# Interface edits in a minibinder designed against pyruvate synthase subunit PorD

The starting design is an 89-residue minibinder that meets its target, pyruvate synthase subunit PorD, mainly through its first helix and third strand.

Target sequence: MAFNGGVVSEPGSTRRNKTGSWRTFKPILDKEKCNDCDNCIMFCPEGVINKEHDINYDFCKGCGICAEECPVEAIKMIRE

Starting binder: GPEEEEELFRRIRLRAQLIFRSFLRLARKRGLKIRSSRVRVFFPSGRVRSFTLSSSERFPPPHFDPSFPIRFHFHLENGNLVLHAHFVQ

Predicted complex (target, then binder):
Amino acid sequence: MAFNGGVVSEPGSTRRNKTGSWRTFKPILDKEKCNDCDNCIMFCPEGVINKEHDINYDFCKGCGICAEECPVEAIKMIRE
Amino acid sequence: GPEEEEELFRRIRLRAQLIFRSFLRLARKRGLKIRSSRVRVFFPSGRVRSFTLSSSERFPPPHFDPSFPIRFHFHLENGNLVLHAHFVQ
Repeated sequence: MAFNGGVVSEPGSTRRNKTGSWRTFKPILDKEKCNDCDNCIMFCPEGVINKEHDINYDFCKGCGICAEECPVEAIKMIRE
Repeated sequence: GPEEEEELFRRIRLRAQLIFRSFLRLARKRGLKIRSSRVRVFFPSGRVRSFTLSSSERFPPPHFDPSFPIRFHFHLENGNLVLHAHFVQ
């Protein structure tokens, strides 16, 4: 099986090569605190936060930028 | 057109610089050092442009545009940060 061949042979082939040091924590977004400014969507380097503010944890690398850029502190990083 | 791509490239640079500042802040908190940074932009025309990011550079805050059609991917290995910027429909 050509894992790095670019065909969907296994999901997230490039993500299997990422270090685990960034994904020690994951973001939890509180939709009741959210003010819909969409900073988290704009700044997410992986683009894993949708317009409903759901986070795709399959591809989130745990960088924490969304929490840093949230003006109402609706996003908390928790240890997974 | 080329003029539209140049404007989009300018906006991508501003947004990438802000993302980089956040990466630097967070890497510092985690005891990680960012040694180098590079951005590659993949335009629908097939054109690819690259630039480096500077920790000392200051930019005005970007205007948020919800129709901005760019998605980033980052890779961070041994302090070498690479951002790839792709256009989405």

Along the binder's helix, L18, I19, S22, F23 and L26 cover a largely nonpolar target surface formed by W22, F43, P45, C63, G64 and I65. Binder R25 and K29 form salt bridges at the target's acidic E68/E69 pair, while binder R15 and R30 hydrogen-bond to the target backbone. The binder's strand runs beside target P45, E46 and G47, and its loop residue F64 rests on target D38 and M42.

All structures and outcomes here are a model's predictions, plausible but untested by experiment. Each round edits the incumbent, the best design up to that point, and is compared with it.

## Round 1: F74I

F74I scores level with the incumbent and is not kept. The binder's F74 ring lies against target P45, E46, K61 and C63, and its backbone bonds to E46 and K61. Isoleucine retains only the P45 contact and the E46 bond. The binder shifts, and its backbone bond to target P45 passes from H73 to F72. The full reach of the ring appears dispensable here.

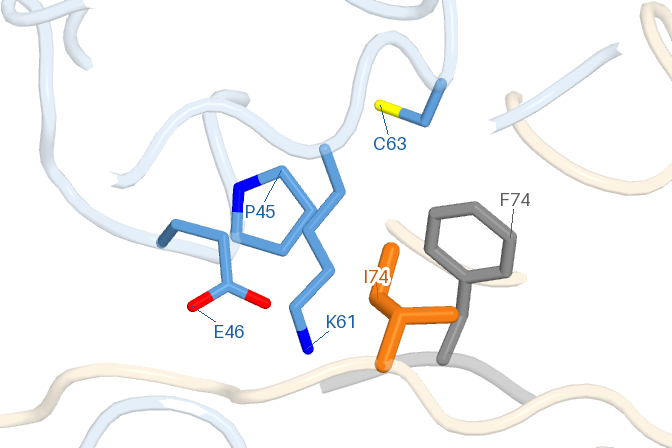
F74I beside target P45, E46, K61 and C63, with the old side chain gray, the new one orange and target residues blue. These views use one predicted model apiece and draw its polar contacts as dashes; the description keeps to bonds found in a majority of the models.

## Round 2: F72Y

With F72Y, computed binding goes down, and the edit is dropped. Binder F72 sits in the strand against target P45, whereas the tyrosine variant cannot be placed with confidence. The added hydroxyl may lack room or a polar partner beside the proline.

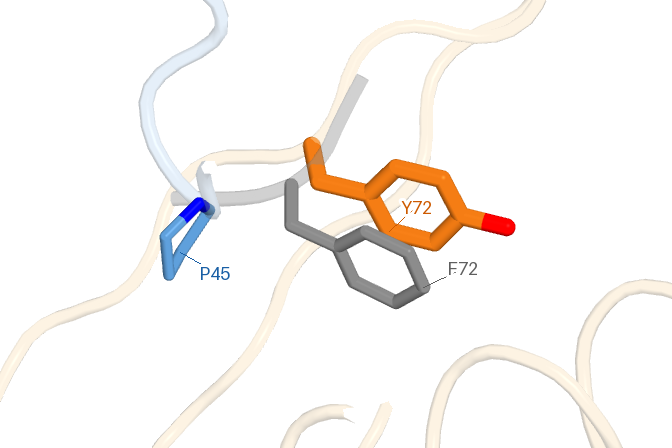
F72Y shown with target P45.

## Round 3: H75R

H75R makes no appreciable predicted difference, so the incumbent stays. Binder H75 only grazes target K61, and arginine finds no lasting partner. The pose moves and sheds some packing on target M42 and W22, apparently at little cost.

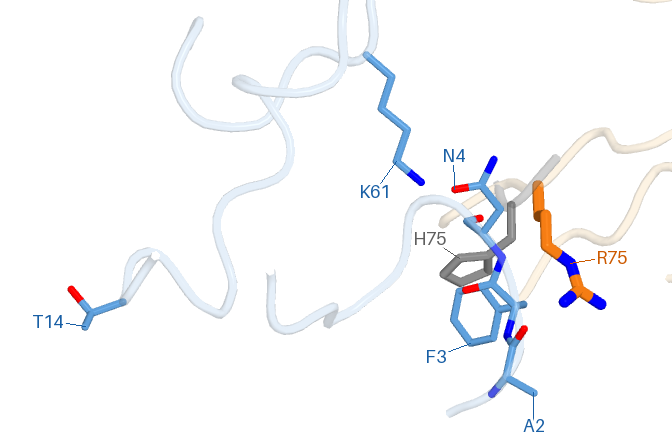
H75R with target A2, F3, N4, T14 and K61.

## Round 4: I19E, F64A and H73A

Together, I19E, F64A and H73A bring a large predicted loss and are discarded. In the incumbent, binder I19 touches target F43 and P45, binder F64 covers target D38 and M42, and binder H73 pairs with the backbone of target P45. No reliable pose emerges for the variant. A charge against a nonpolar patch could be costly, as could removing two rings, but the effects cannot be separated.

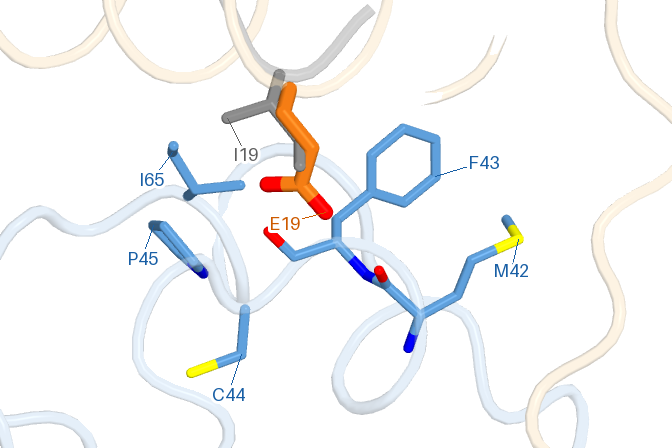
I19E, overlaid on the earlier pose, with target M42, F43, C44, P45 and I65.

## Round 5: L76N

The L76N variant ties with the incumbent and is set aside. Binder L76 leans on target W22 from the strand, while asparagine merely brushes the target's N-terminal segment. As the pose shifts, binder F23 and L32 also leave W22, and binder F23 and I34 meet target F3. The tryptophan contacts seem replaceable.

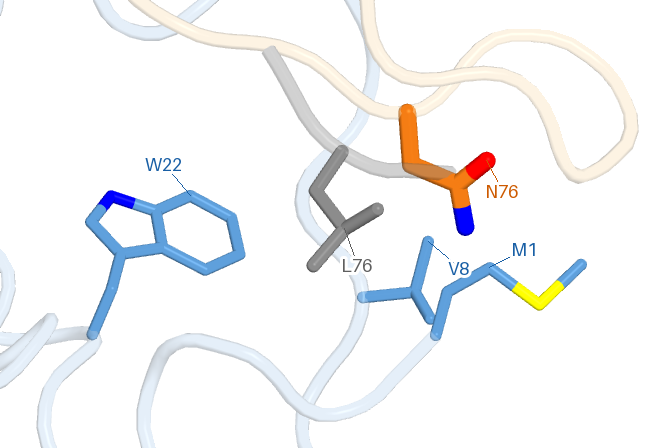
L76N with target M1, V8 and W22.

## Round 6: K29R

Computed binding holds steady with K29R, and lysine is retained. Both side chains reach from the binder's helix to form a salt bridge with target E68, suggesting that either long, positive residue serves.

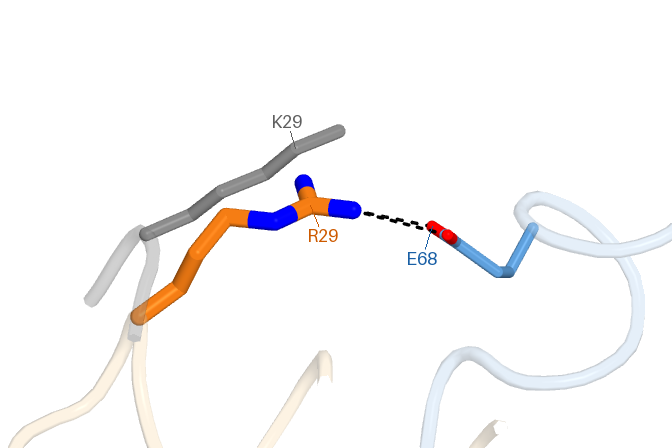
K29R opposite target E68.

## Round 7: F23Q

F23Q is inferior by the score and is rejected. The binder's F23 ring lies at the center of the helix face, touching target W22, P45, C63 and I65. Glutamine leaves the binding mode uncertain, probably because a flexible polar amide is a poor substitute for a ring among these nonpolar groups.

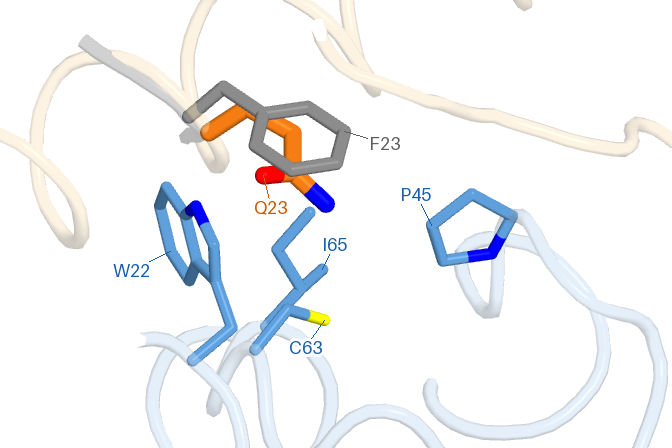
F23Q, superposed on the earlier pose, with target W22, P45, C63 and I65.

## Round 8: L76I

L76I comes out neither ahead nor behind in the prediction, and the incumbent stands. Isoleucine gives up the leucine's contact with target W22 without finding another. Elsewhere, some packing is lost and binder F72 gains a backbone bond to target P45. As in round 5, position 76 does not seem to need the tryptophan.

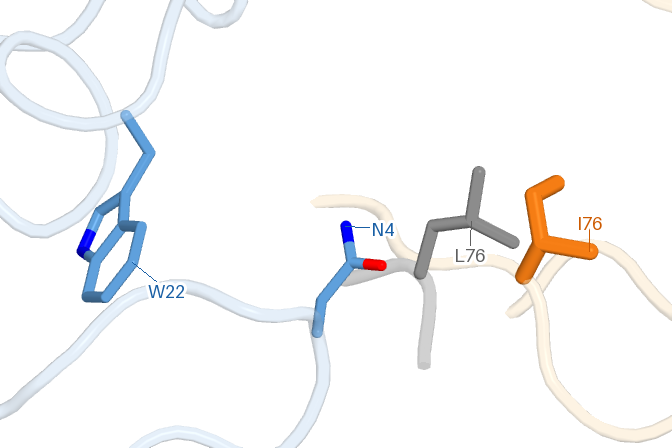
L76I with target N4 and W22.

## Round 9: S22F

S22F scores below the incumbent and is not adopted. Binder S22, on the helix, touches target I65 and hydrogen-bonds to target E69. With phenylalanine, the model settles on no clear arrangement. The rigid ring may be too bulky for the space against the target's helix.

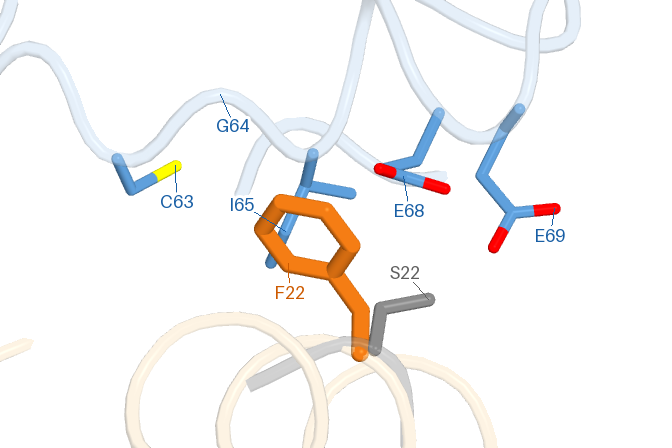
S22F, laid onto the earlier pose, with target C63, G64, I65, E68 and E69.

## Round 10: F64P

F64P yields neither a predicted gain nor a loss and is left behind. Proline in the binder's loop still touches target M42 but no longer reaches D38. Binder F23, L32 and L76 all release target W22, while binder F72 gains a backbone bond to target E46. The loop evidently tolerates a smaller nonpolar residue.

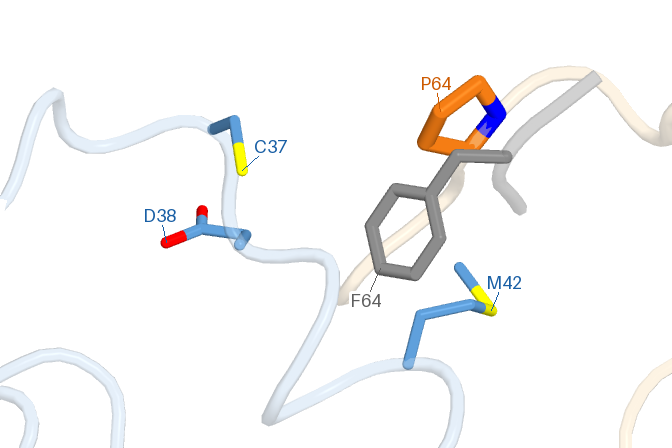
F64P with target C37, D38 and M42.

## Round 11: L32R, F72L and L76F

The combination of L32R, F72L and L76F comes out ahead in the prediction and becomes the incumbent. Binder L32 and L76 both previously touched target W22. Now R32 only skims target A2, and F76 rests on target F3. Binder L72 keeps the phenylalanine's packing on target P45 and adds a backbone hydrogen bond to it.

In the shifted pose, binder H73 packs against target E46, while binder F23 leaves target W22 and some packing on target M42 and D38 disappears. A better seating of the strand is one possible explanation, but no single edit can take the credit.

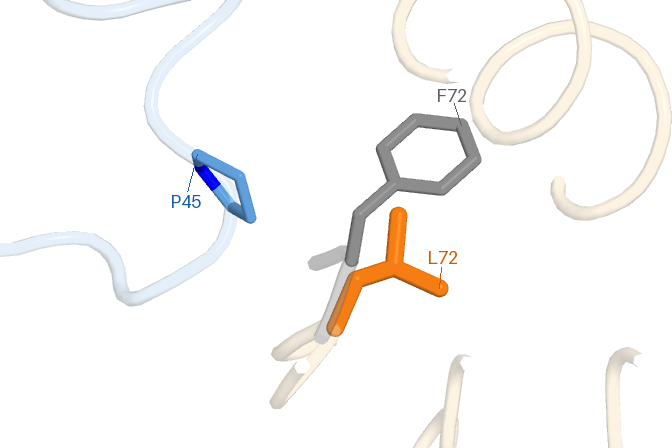
F72L against target P45.

## Round 12: S56D

S56D leaves the score essentially unchanged and is not carried forward. Neither serine nor aspartate in this binder loop holds a contact with the target, which likely explains why the added charge matters little.

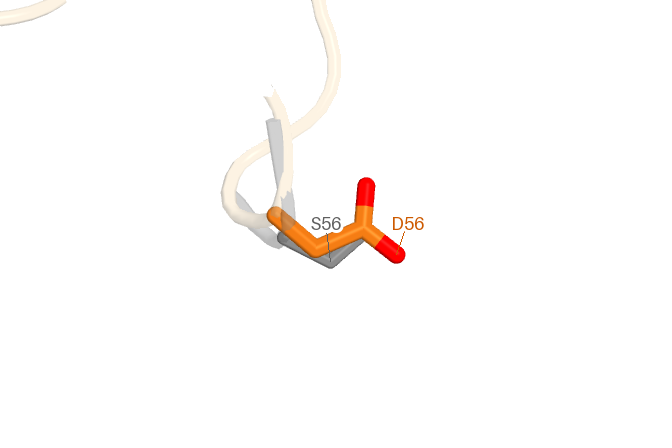
S56D, with no target residue near enough to be drawn.

## Round 13: A27V, L72A and E77R

Computed binding falls steeply with A27V, L72A and E77R, and all three are discarded. Beforehand, binder A27 touches target F3, binder L72 packs and bonds to target P45, and binder E77 grazes target P11. The variant has no dependable pose. Alanine could leave a gap over the proline, although added bulk at 27 or charge reversal at 77 may also contribute.

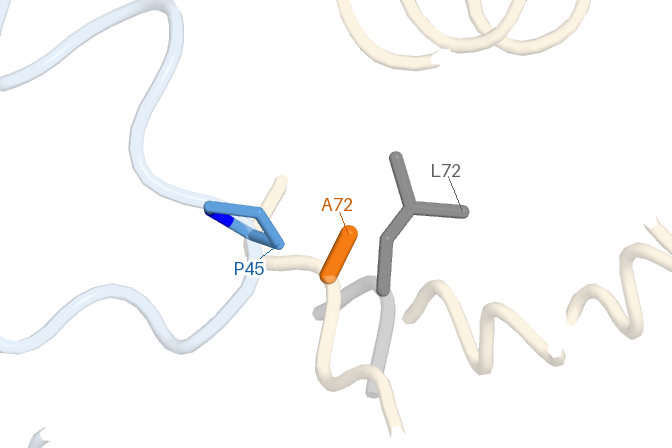
L72A shown with target P45.

## Round 14: S22L

S22L scores far above the incumbent and replaces it. Leucine gives up the serine's hydrogen bond to target E69, but keeps the packing on I65 and E69 and extends it to target F43. The pose adjusts, and binder R15 gains a hydrogen bond to the backbone of target C44.

Burying more nonpolar surface probably outweighs the lost serine bond. Given the result for phenylalanine in round 9, albeit in an earlier background, the site seems to suit a medium aliphatic side chain better than a rigid ring.

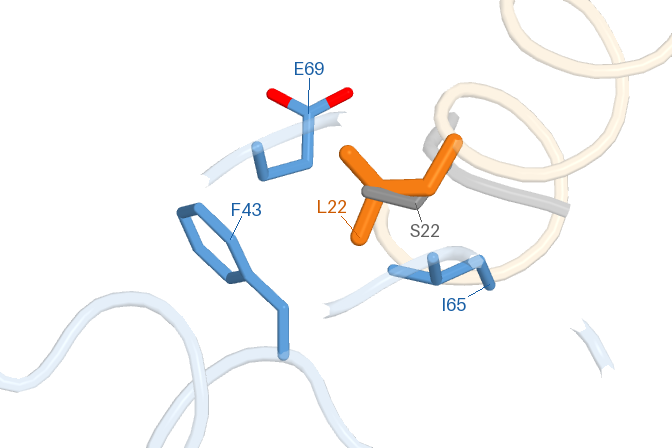
S22L with target F43, I65 and E69.

## Round 15: H73F

H73F is markedly inferior by the score and is dropped. By now, binder H73 both packs against and hydrogen-bonds to target E46. Phenylalanine preserves the packing but has no polar atom for the bond. The binder moves, its R15 losing the bond to target C44 and its R71 losing contact with target E46. This suggests that the histidine's polarity helps position the strand.

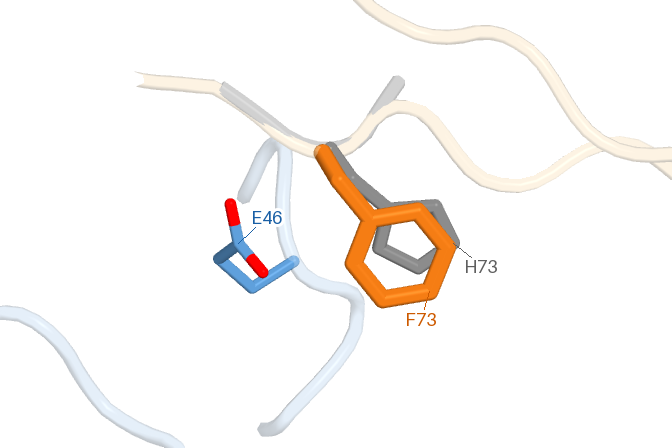
H73F beside target E46, with the old binder laid onto the new pose.

## Round 16: F23L, F64Q and L72I

With F23L, F64Q and L72I, the design falls far behind in the prediction, and the incumbent remains. The original binder residues meet the target at P45, C63 and I65 (F23), at M42 (F64) and at the P45 backbone (L72). The variant's placement is unresolved. A smaller central side chain, a polar loop residue and altered branching in the strand could each loosen the fit, and their shares are unknown.

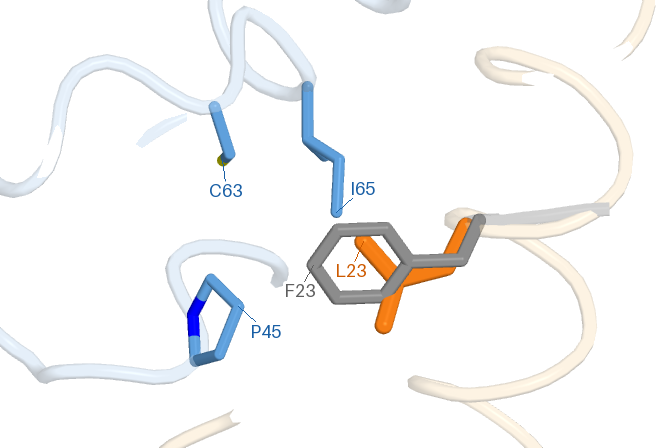
F23L, overlaid on the earlier pose, with target P45, C63 and I65.

## Round 17: L26N

L26N produces a large predicted loss and is not kept. Binder L26 packs on target E68, whereas the shorter, polar asparagine touches target G64 instead. The pose shifts, and although binder F64 gains target F43, binder R15 and R30 lose their hydrogen bonds to the backbone of target M42, C44 and C63. Leucine may hold the helix where these flanking arginines can reach their partners.

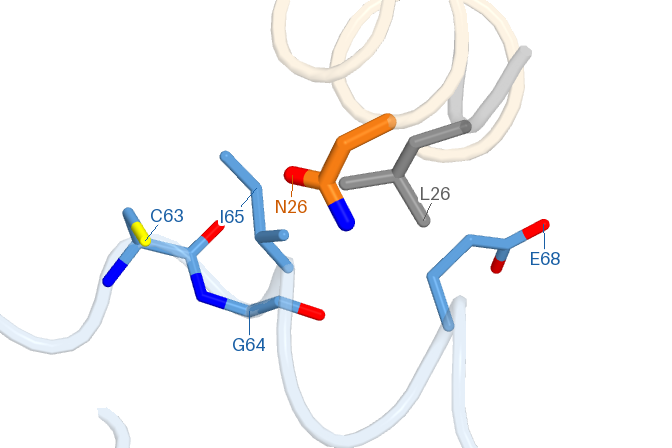
L26N with target C63, G64, I65 and E68.

## Round 18: I19Q

I19Q is superior by the score and becomes the incumbent. Glutamine keeps the isoleucine's contact with target P45 and adds a hydrogen bond to the backbone of target F43. Binder F64, R71 and L72 gain packing on target F43, G47 and P45, respectively, while binder R15 loses its bond to target C44.

The neutral amide probably satisfies a backbone carbonyl at the edge of the nonpolar patch. Glutamate, tried with other edits in round 4, could not ordinarily donate such a bond.

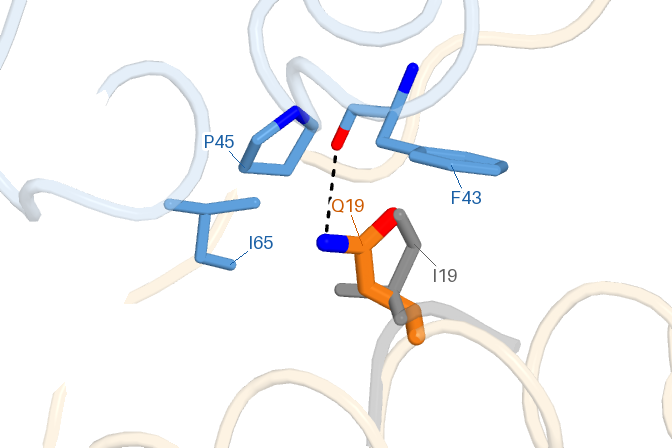
I19Q with target F43, P45 and I65.

## Round 19: L22S, F64L and L72F

Computed binding declines with L22S, F64L and L72F, so none is retained. Binder S22 recovers its hydrogen bond to target E69 but loses target F43. Binder L64 covers target M42 and F43 as the phenylalanine did, and binder F72 touches target P45 without the leucine's backbone bond. Binder F23 and L26 also lose target C63 and E68, respectively. Round 14 makes the return to serine a likely contributor, though this round does not isolate it.

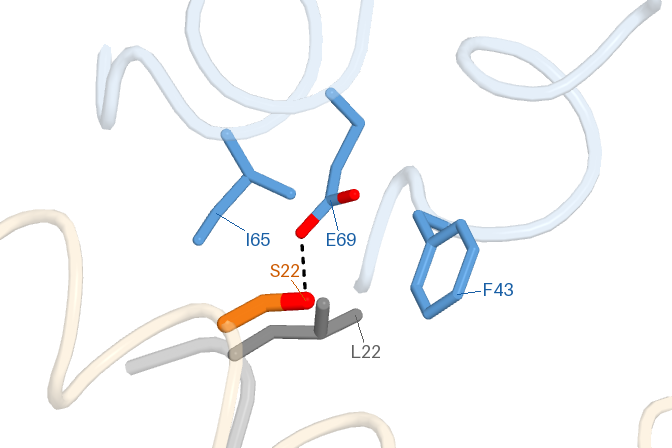
L22S with target F43, I65 and E69.

## The resulting design and the target's preferences

The best design is that of round 18, carrying I19Q, S22L, L32R, F72L and L76F. It scores far above the starting design, and its interface is predicted with confidence.

Final binder: GPEEEEELFRRIRLRAQLQFRLFLRLARKRGRKIRSSRVRVFFPSGRVRSFTLSSSERFPPPHFDPSFPIRLHFHFENGNLVLHAHFVQ

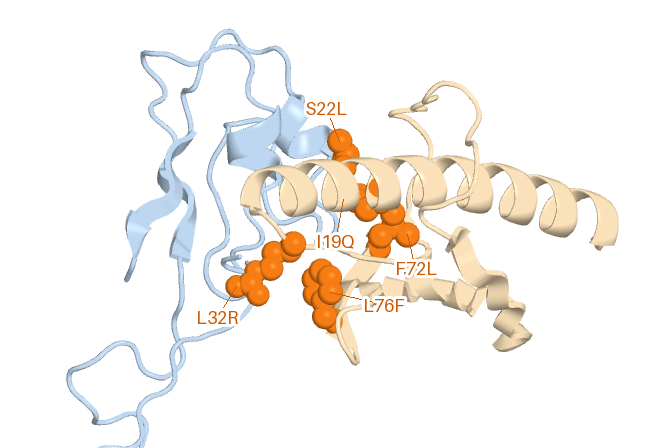
The final complex, with the target pale blue, the binder pale orange and side chains that differ from the start as orange spheres.

The predictions favor a nonpolar helix face over target F43, P45, C63, G64 and I65, made of binder L18, leucines at 22 and 26, and phenylalanine at 23. Around it, they favor hydrogen-bond donors for the target backbone, notably glutamine at binder position 19, accompanied by R15 and R30. Positive residues at binder positions 25 and 29 meet target E69 and E68, with lysine and arginine comparable at 29.

On the binder's strand, the favored design has L72 against target P45, a hydrogen-bonding histidine at 73 for target E46, and backbone bonds from positions 72 and 74. Binder positions 56, 64, 74, 75 and 76 tolerate the single edits tried, and contact with target W22 appears optional. The predictions argue against polar replacements at binder positions 23 and 26, a bulky ring at 22, tyrosine at 72, and a purely nonpolar ring at 73.